# Side-chain requirements for a minibinder against a glyoxalase-like domain

A site made largely of β-strands poses a twofold chemical problem: a binder must satisfy exposed backbone hydrogen-bonding groups while accommodating the aliphatic and charged side chains beside them. Here the site belongs to a glyoxalase-like domain-containing protein from Mycobacteriaceae, and its partner is a 71-residue minibinder. All structures and binding effects described are computed predictions, not measurements.

Target sequence: MIAEIRLLTNSIEISERFWRAIYPTADAERGADRWGRQSVRITPQTGPDLLIGEAAAWNLITTVDMVVQTDAGAAQRLRDAGFEVAHDGTQAVDVNATDATVFLVAQP

Starting binder sequence: QELRIRLRLPPNSRLTLRFRRPDGTFVDLTFYGDDDGEPRLEVERDGEPPETYPATAEEFNEYIDRALADQ

In silico complex, binder last:
């Protein structure tokens, strides 16, 4: 079982806002790593935790394509939170890096 | 809500997944590109030194898909 996925971001605030929009009922707990860099742990109701840490430099942020199964409201919550979402609601961009893409697959 | 993540890793990126085994111990899988851009998989078990293996991009995605599907 995957317990956690570890990601590096250039902004804890932005990444927390993004993932809380996708998982509005998830707990989010701020912390620091052993080097004093900020982190946030997002705990969805199901699936692995997201442990998001502050990158030491901008070129060390995680660049990923992610496919996330969500409820039908995720795309609009992301827009309401200030993120760009494709017109058809299936992609959110610029989430953790300038070239990160998150593909949203709504579950019935 | 079910979370399914399929990750794609460019050569200069590093991603760690932590698996919890049935006996309560952990295995960390780290996917990265080495200095030459070749994909690698590092496996670290509790109490053991990490081991590094070559891996193809297809193997990265397959490991991730399997691991997430078992949630």
């Amino acid at each position: 079982m995957i317990a956690e996925i570890r990601l590096l971001t250039n902004s804890i605030e932005i990444s927390e806002r993004f993932w809380r929009a996708i998982y509005p009922t998830a707990d989010a707990e701020r912390g620091a790593d052993r080097w004093g860099r900020q982190s946030v742990r997002i705990t969805p109701q199901t699936g692995p935790d997201l442990l998001i840490g502050e990158a030491a430099a901008w070129n060390l942020i995680t660049t990923v394509d992610m496919v996330v199964q969500t409820d039908a409201g995720a795309a609009q919550r992301l827009r309401d939170a200030g993120f760009e979402v494709a017109h058809d609601g299936t992609q959110a961009v610029d989430v953790n890096a300038t070239d990160a893409t998150v593909f949203l697959v709504a579950q019935p | 809500q079910e979370l399914r993540i399929r990750l794609r890793l460019p050569p200069n990126s590093r991603l760690t997944l932590r698996f919890r085994r049935p006996d309560g111990t952990f295995v960390d899988l780290t996917f990265y590109g080495d200095d030459d851009g070749e994909p690698r998989l590092e496996v670290e078990r509790d109490g053991e030194p990490p081991e590094t293996y070559p891996a193809t991009a297809e193997e990265f995605n397959e490991y991730i898909d399997r691991a997430l599907a078992d949630q």

Each design derives from the template, meaning the best binder so far. Substituted positions always belong to the binder.

## 1. Position 17

In the variant with L to H at position 17, predicted recognition of the target is poorer than in the starting template. Binder L17, in the second strand, rests against target I5, whereas the histidine variant cannot be placed reliably. A polar imidazole probably suits this aliphatic neighbour less well, and leucine stays.

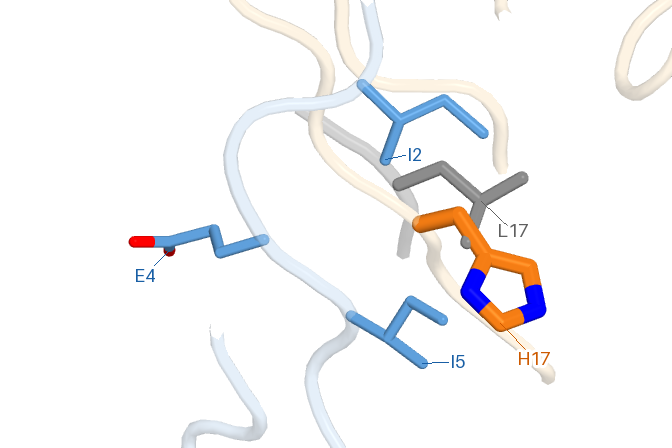
L to H at position 17, overlaid on the template pose, with the old side chain gray, the new orange and target I2, E4 and I5 blue. Only one of the repeated predictions is pictured each time, with dashes for its possible hydrogen bonds; the text goes by what most predictions agree on, which may be fewer bonds.

## 2. Position 14

With R to E at position 14, the binder's predicted hold on the target tightens greatly. The original loop arginine only grazes target T62. Glutamate forms a salt bridge with target R6, lies against target L8 and makes a backbone hydrogen bond to T62. Elsewhere, binder R18 no longer sits near target R6. The charge reversal plausibly gives a positive patch a complementary partner, and this design becomes the template.

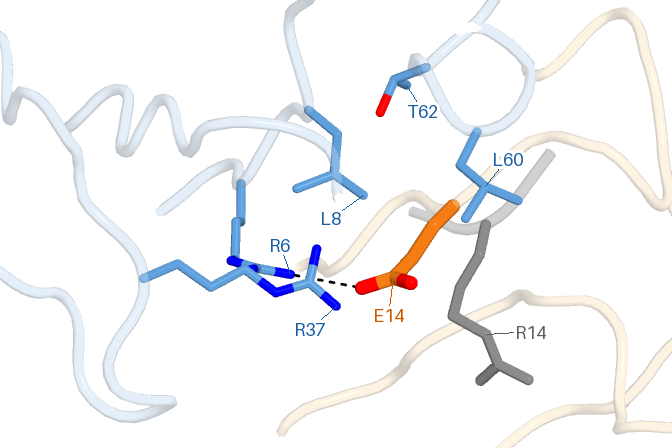
R to E at position 14, with target R6, L8, R37, L60 and T62.

## 3. Position 28

All told, the variant with D to T at position 28 is predicted to bind far more weakly. Binder D28, in the third strand, initially pairs with target R6 but forms a salt bridge with target R34 in the current template. Neutral threonine cannot supply that charge, which may explain why no dependable complex emerges. Aspartate is retained.

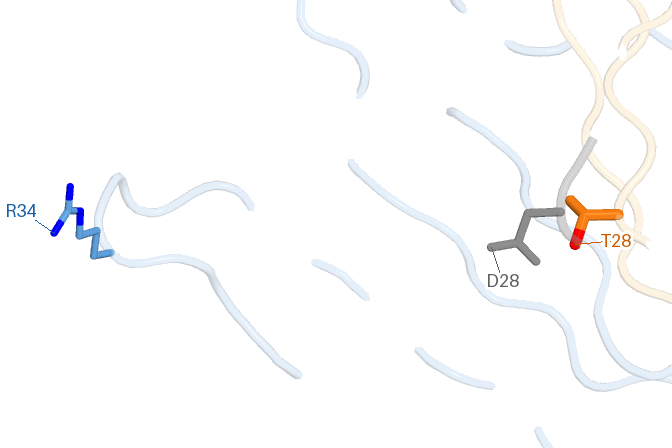
D to T at position 28, with target R34.

## 4. Position 17

L to H at position 17, now in the template carrying E14, again appears detrimental to predicted binding. Histidine reaches target I2 as well as leucine's partner, target I5, while binder L3 loses contact with target P48. Touching more hydrophobic surface seemingly does not compensate for placing a polar ring there. The template stands.

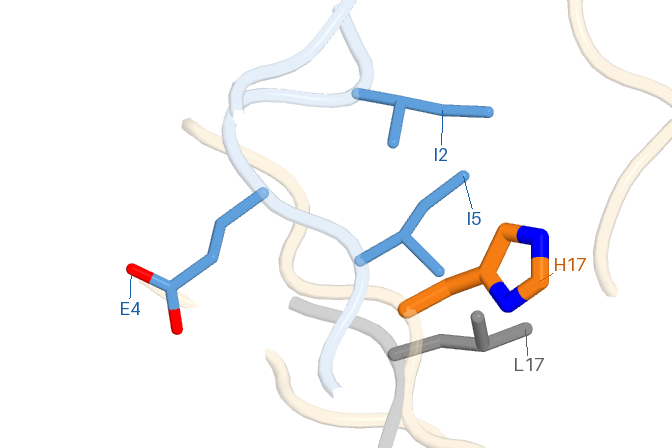
L to H at position 17, with target I2, E4 and I5.

## 5. Position 5

In the variant with I to N at position 5, modelled recognition is poorer than in the template. The first-strand isoleucine meets target I5, but asparagine finds no lasting partner, and the backbone hydrogen bond between binder R4 and target V67 disappears. A nonpolar side chain here probably helps seat the strand, so isoleucine remains.

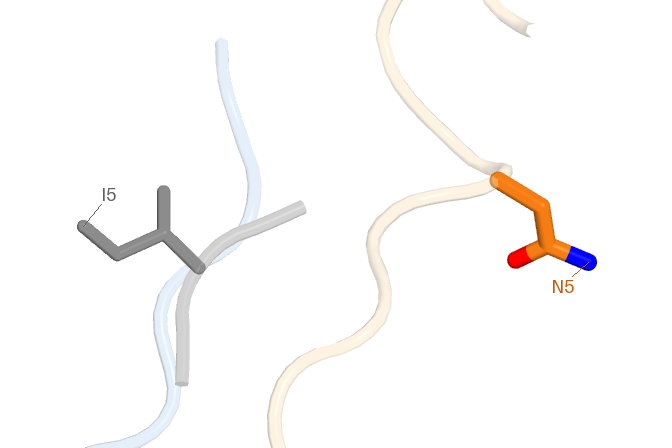
I to N at position 5, with the template overlaid on the new pose and no target residue near enough to draw.

## 6. Positions 7, 18 and 19

With L to M at position 7, R to N at 18 and F to G at 19, the computed hold loosens sharply. In the template, binder L7 skims target T63 and V64, binder R18 pairs with the backbone of target A3 and E4, and binder F19 covers target I2. The variant has no reliable placement and is dropped. Glycine may both remove packing and loosen the second strand, although its effect is not isolated.

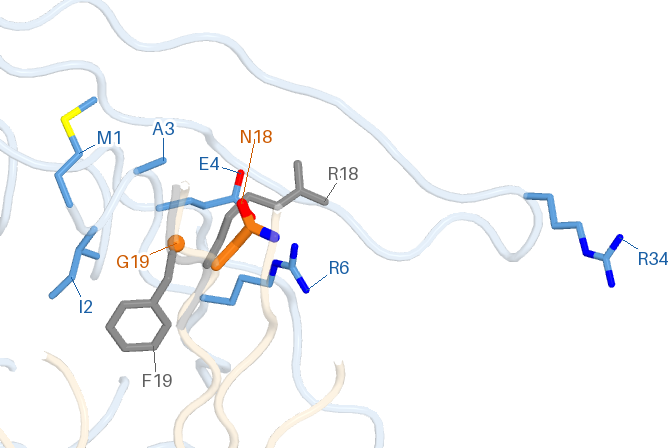
R to N at position 18 and F to G at 19, with target M1, I2, A3, E4, R6 and R34.

## 7. Position 28

The variant with D to P at position 28 is expected to bind far more weakly. It yields no trustworthy complex and is set aside. Proline may distort the third strand, but since threonine also fares badly, losing the salt bridge to target R34 is the simpler shared explanation.

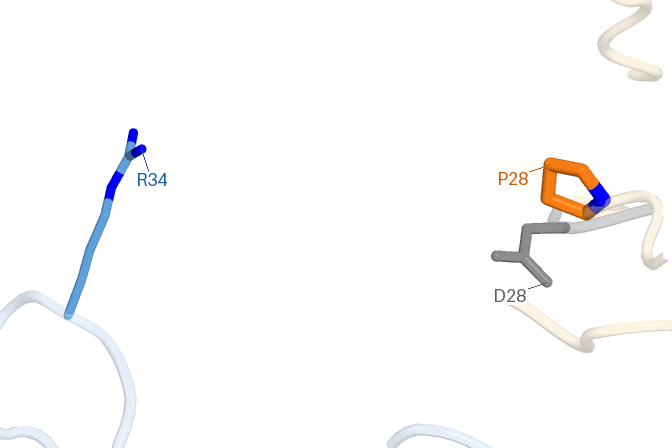
D to P at position 28, with target R34.

## 8. Positions 4, 17 and 20

Combining R to E at position 4, L to V at 17 and R to E at 20 appears essentially inconsequential for predicted binding. Positions 4 and 20 keep their backbone hydrogen bonds to target V67 and M1, respectively, which may explain their tolerance of charge reversal. Valine preserves an aliphatic contact, with target I2 replacing I5. Binder R8 loses its bonds to target D99. The template is unchanged.

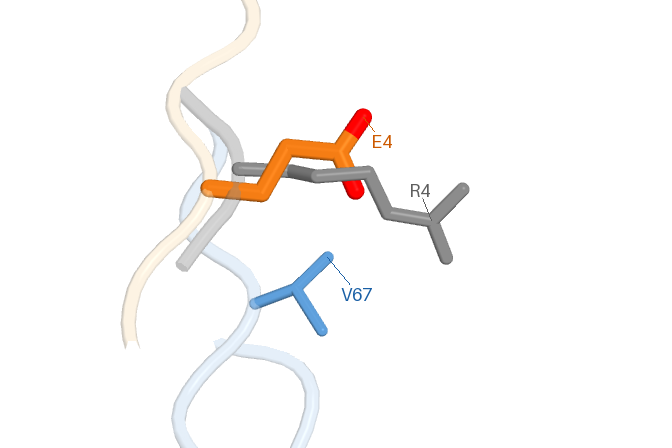
R to E at position 4, with target V67.

## 9. Position 16

In the variant with T to L at position 16, predicted recognition is poorer. Both residues contact target R6 and pair with its backbone, but the salt bridge from binder E14 to that arginine is lost, as are the bonds from binder R8 to target D99. Because design 8 tolerates the latter loss, disturbance around target R6 by the bulkier leucine is the likelier cause. Threonine stays.

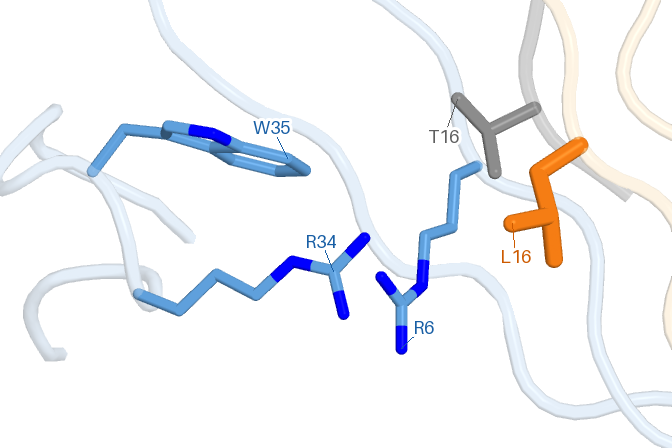
T to L at position 16, with target R6, R34 and W35.

## 10. Positions 15, 18 and 71

With L to Y at position 15, R to V at 18 and Q to M at 71, the modelled hold loosens greatly. Binder L15 ordinarily touches target T62, binder R18 lies along target A3, E4 and R34, and the binder's terminal Q71 meets target M1. Without a credible bound arrangement, the loss cannot be traced to one substitution. None is kept.

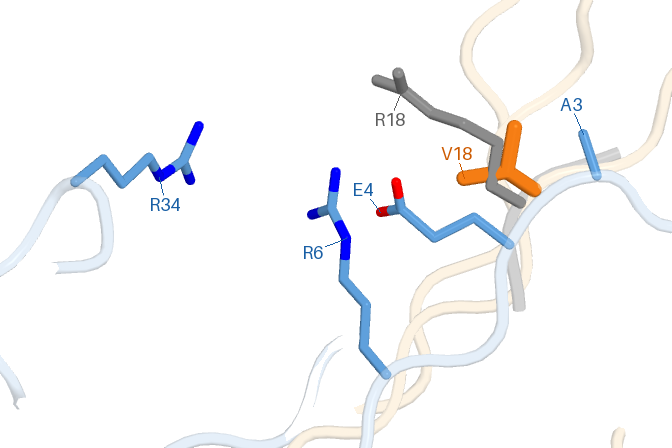
R to V at position 18, with target A3, E4, R6 and R34.

## 11. Positions 5, 14 and 26

Overall, the variant with I to Y at position 5, E to K at 14 and F to I at 26 is predicted to bind far more weakly. Its placement is uncertain, and it is discarded. Lysine removes the acidic partner of target R6, tyrosine may crowd target I5, and the replaced phenylalanine only brushes target A3. The charge reversal is a plausible cause given design 2, but is not tested alone.

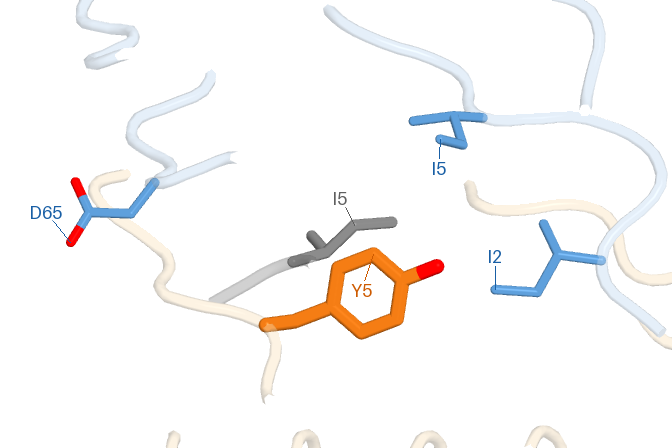
I to Y at position 5, overlaid on the template pose, with target I2, I5 and D65.

## 12. Positions 4, 9 and 11

Together, R to E at position 4, L to D at 9 and P to G at 11 appear beneficial to predicted binding. Binder E4 maintains the backbone pairing with target V67. In the binder's loop, D9 touches target T63 more lightly than leucine, and position 11 has no persistent contact before or after. These contacts do not explain the gain. All three substitutions enter the template.

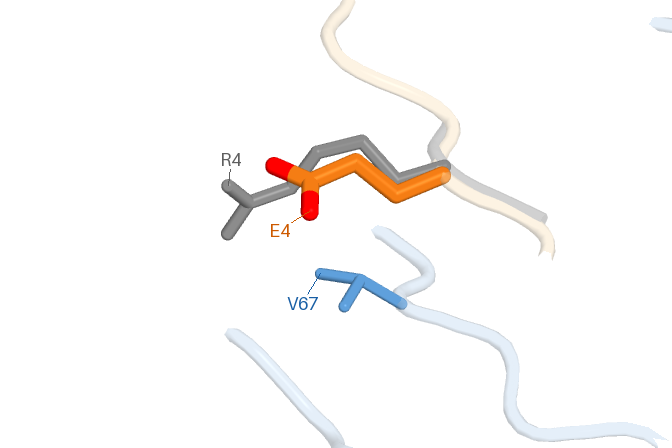
R to E at position 4, with target V67.

## 13. Position 2

In the variant with E to P at position 2, computed recognition improves over the template. Glutamate scarcely reaches target V67 and Q69, whereas proline nestles against the target loop at T46 and G47 and pairs with the backbone of Q69. Binder L3 also gains target P48, M66 and V68, although binder R8 releases target D99. The rigid ring may organize the binder's N-terminus for packing, and it is carried forward.

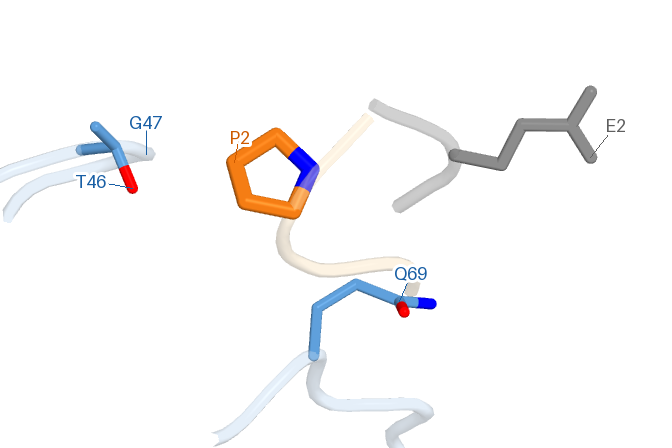
E to P at position 2, with the template overlaid on the new pose beside target T46, G47 and Q69.

## 14. Positions 3, 20 and 21

With L to V at position 3, R to E at 20 and R to Y at 21, the predicted hold is about unchanged. The shorter valine keeps target I5 and P48 but loses M66 and V68. Position 20 retains its contacts with target M1 and A3, and position 21 remains unengaged. Binder D28 switches from target R34 to R6, suggesting that either arginine can serve. The template stands.

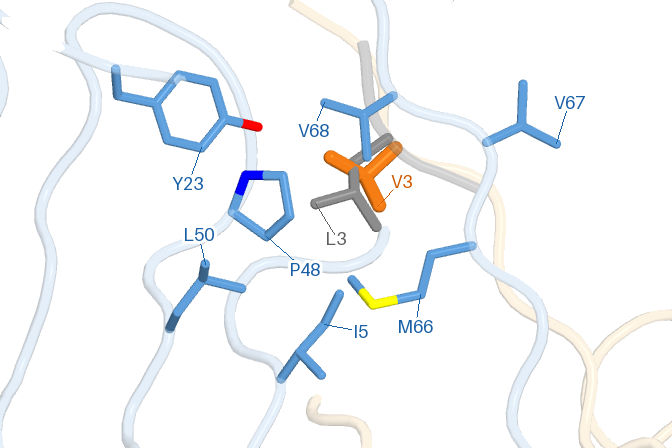
L to V at position 3, with target residues including I5, P48, M66 and V68.

## 15. Positions 3, 5 and 20

All told, the variant with L to V at position 3, I to V at 5 and R to E at 20 is predicted to bind much like the template. Binder V3 again loses target M66 and V68, and binder V5 only skims isoleucine's partners, target I5, V64 and M66. Backbone pairing with target M1 persists. Smaller side chains seem tolerable here if they remain aliphatic, but the substitutions are not adopted.

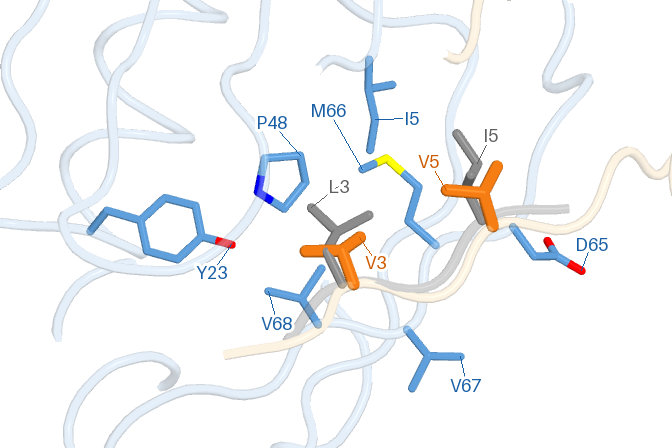
L to V at position 3 and I to V at 5, with target residues including I5, P48, M66 and V68.

## 16. Positions 4, 5 and 16

Combining E to L at position 4, I to T at 5 and T to R at 16 appears severely detrimental to predicted binding. No convincing complex results, and the template is retained. Position 4 formerly pairs with target V67 through its backbone. Threonine would bring a hydroxyl toward target I5, V64 and M66, and arginine a like charge toward target R6. Either could contribute, but the three effects cannot be separated.

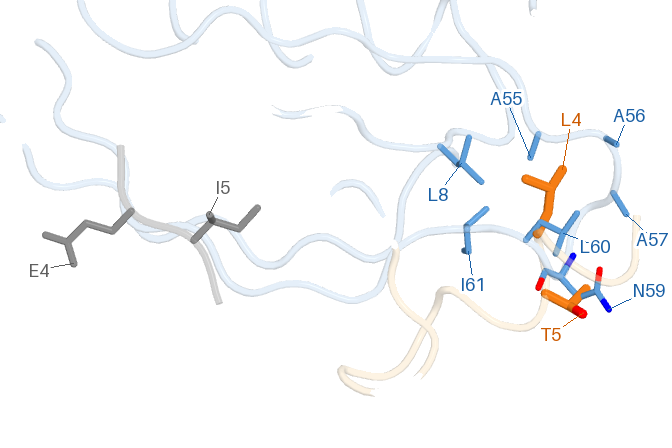
E to L at position 4 and I to T at 5, overlaid on the template pose, with target residues including L8, N59, L60 and I61.

## What the target asks of a binder

Design 13 is the best overall and is predicted to bind far more strongly than the starting binder. It carries the substituted residues P2, E4, D9, G11 and E14.

Final sequence: QPLEIRLRDPGNSELTLRFRRPDGTFVDLTFYGDDDGEPRLEVERDGEPPETYPATAEEFNEYIDRALADQ

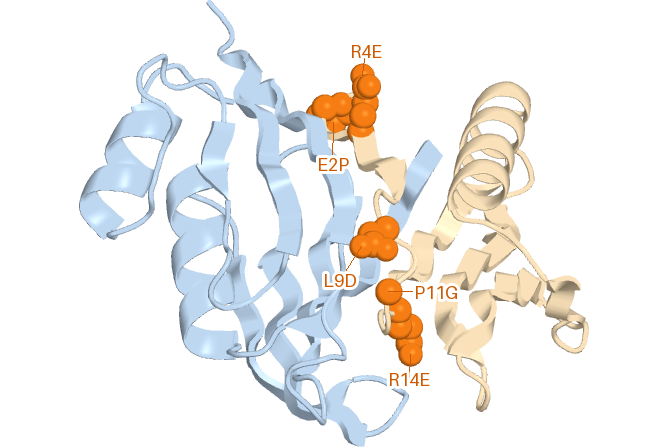
The final complex, with the target pale blue, the binder pale orange and side chains differing from the start as orange spheres.

The predictions favor backbone pairing along two target segments: binder positions 2, 4, 6 and 8 with target Q69, V67, D65 and T63, and binder positions 16, 18 and 20 with target M1 through R6. Between these, they favor aliphatic residues at binder positions 3, 5 and 17, with valine tolerated in the combinations tried, and proline at position 2 against the target loop. Acidic residues are preferred at positions 14 and 28, facing target R6 and R34, together with threonine at 16. Positions 4 and 20 appear to accept either charge. Binder L15, R18 and F19 are prudently kept, although none is tested alone.

The predictions disfavor polar residues at positions 5 and 17, bulky residues at 16, positive charge at 14 and loss of the carboxylate at 28.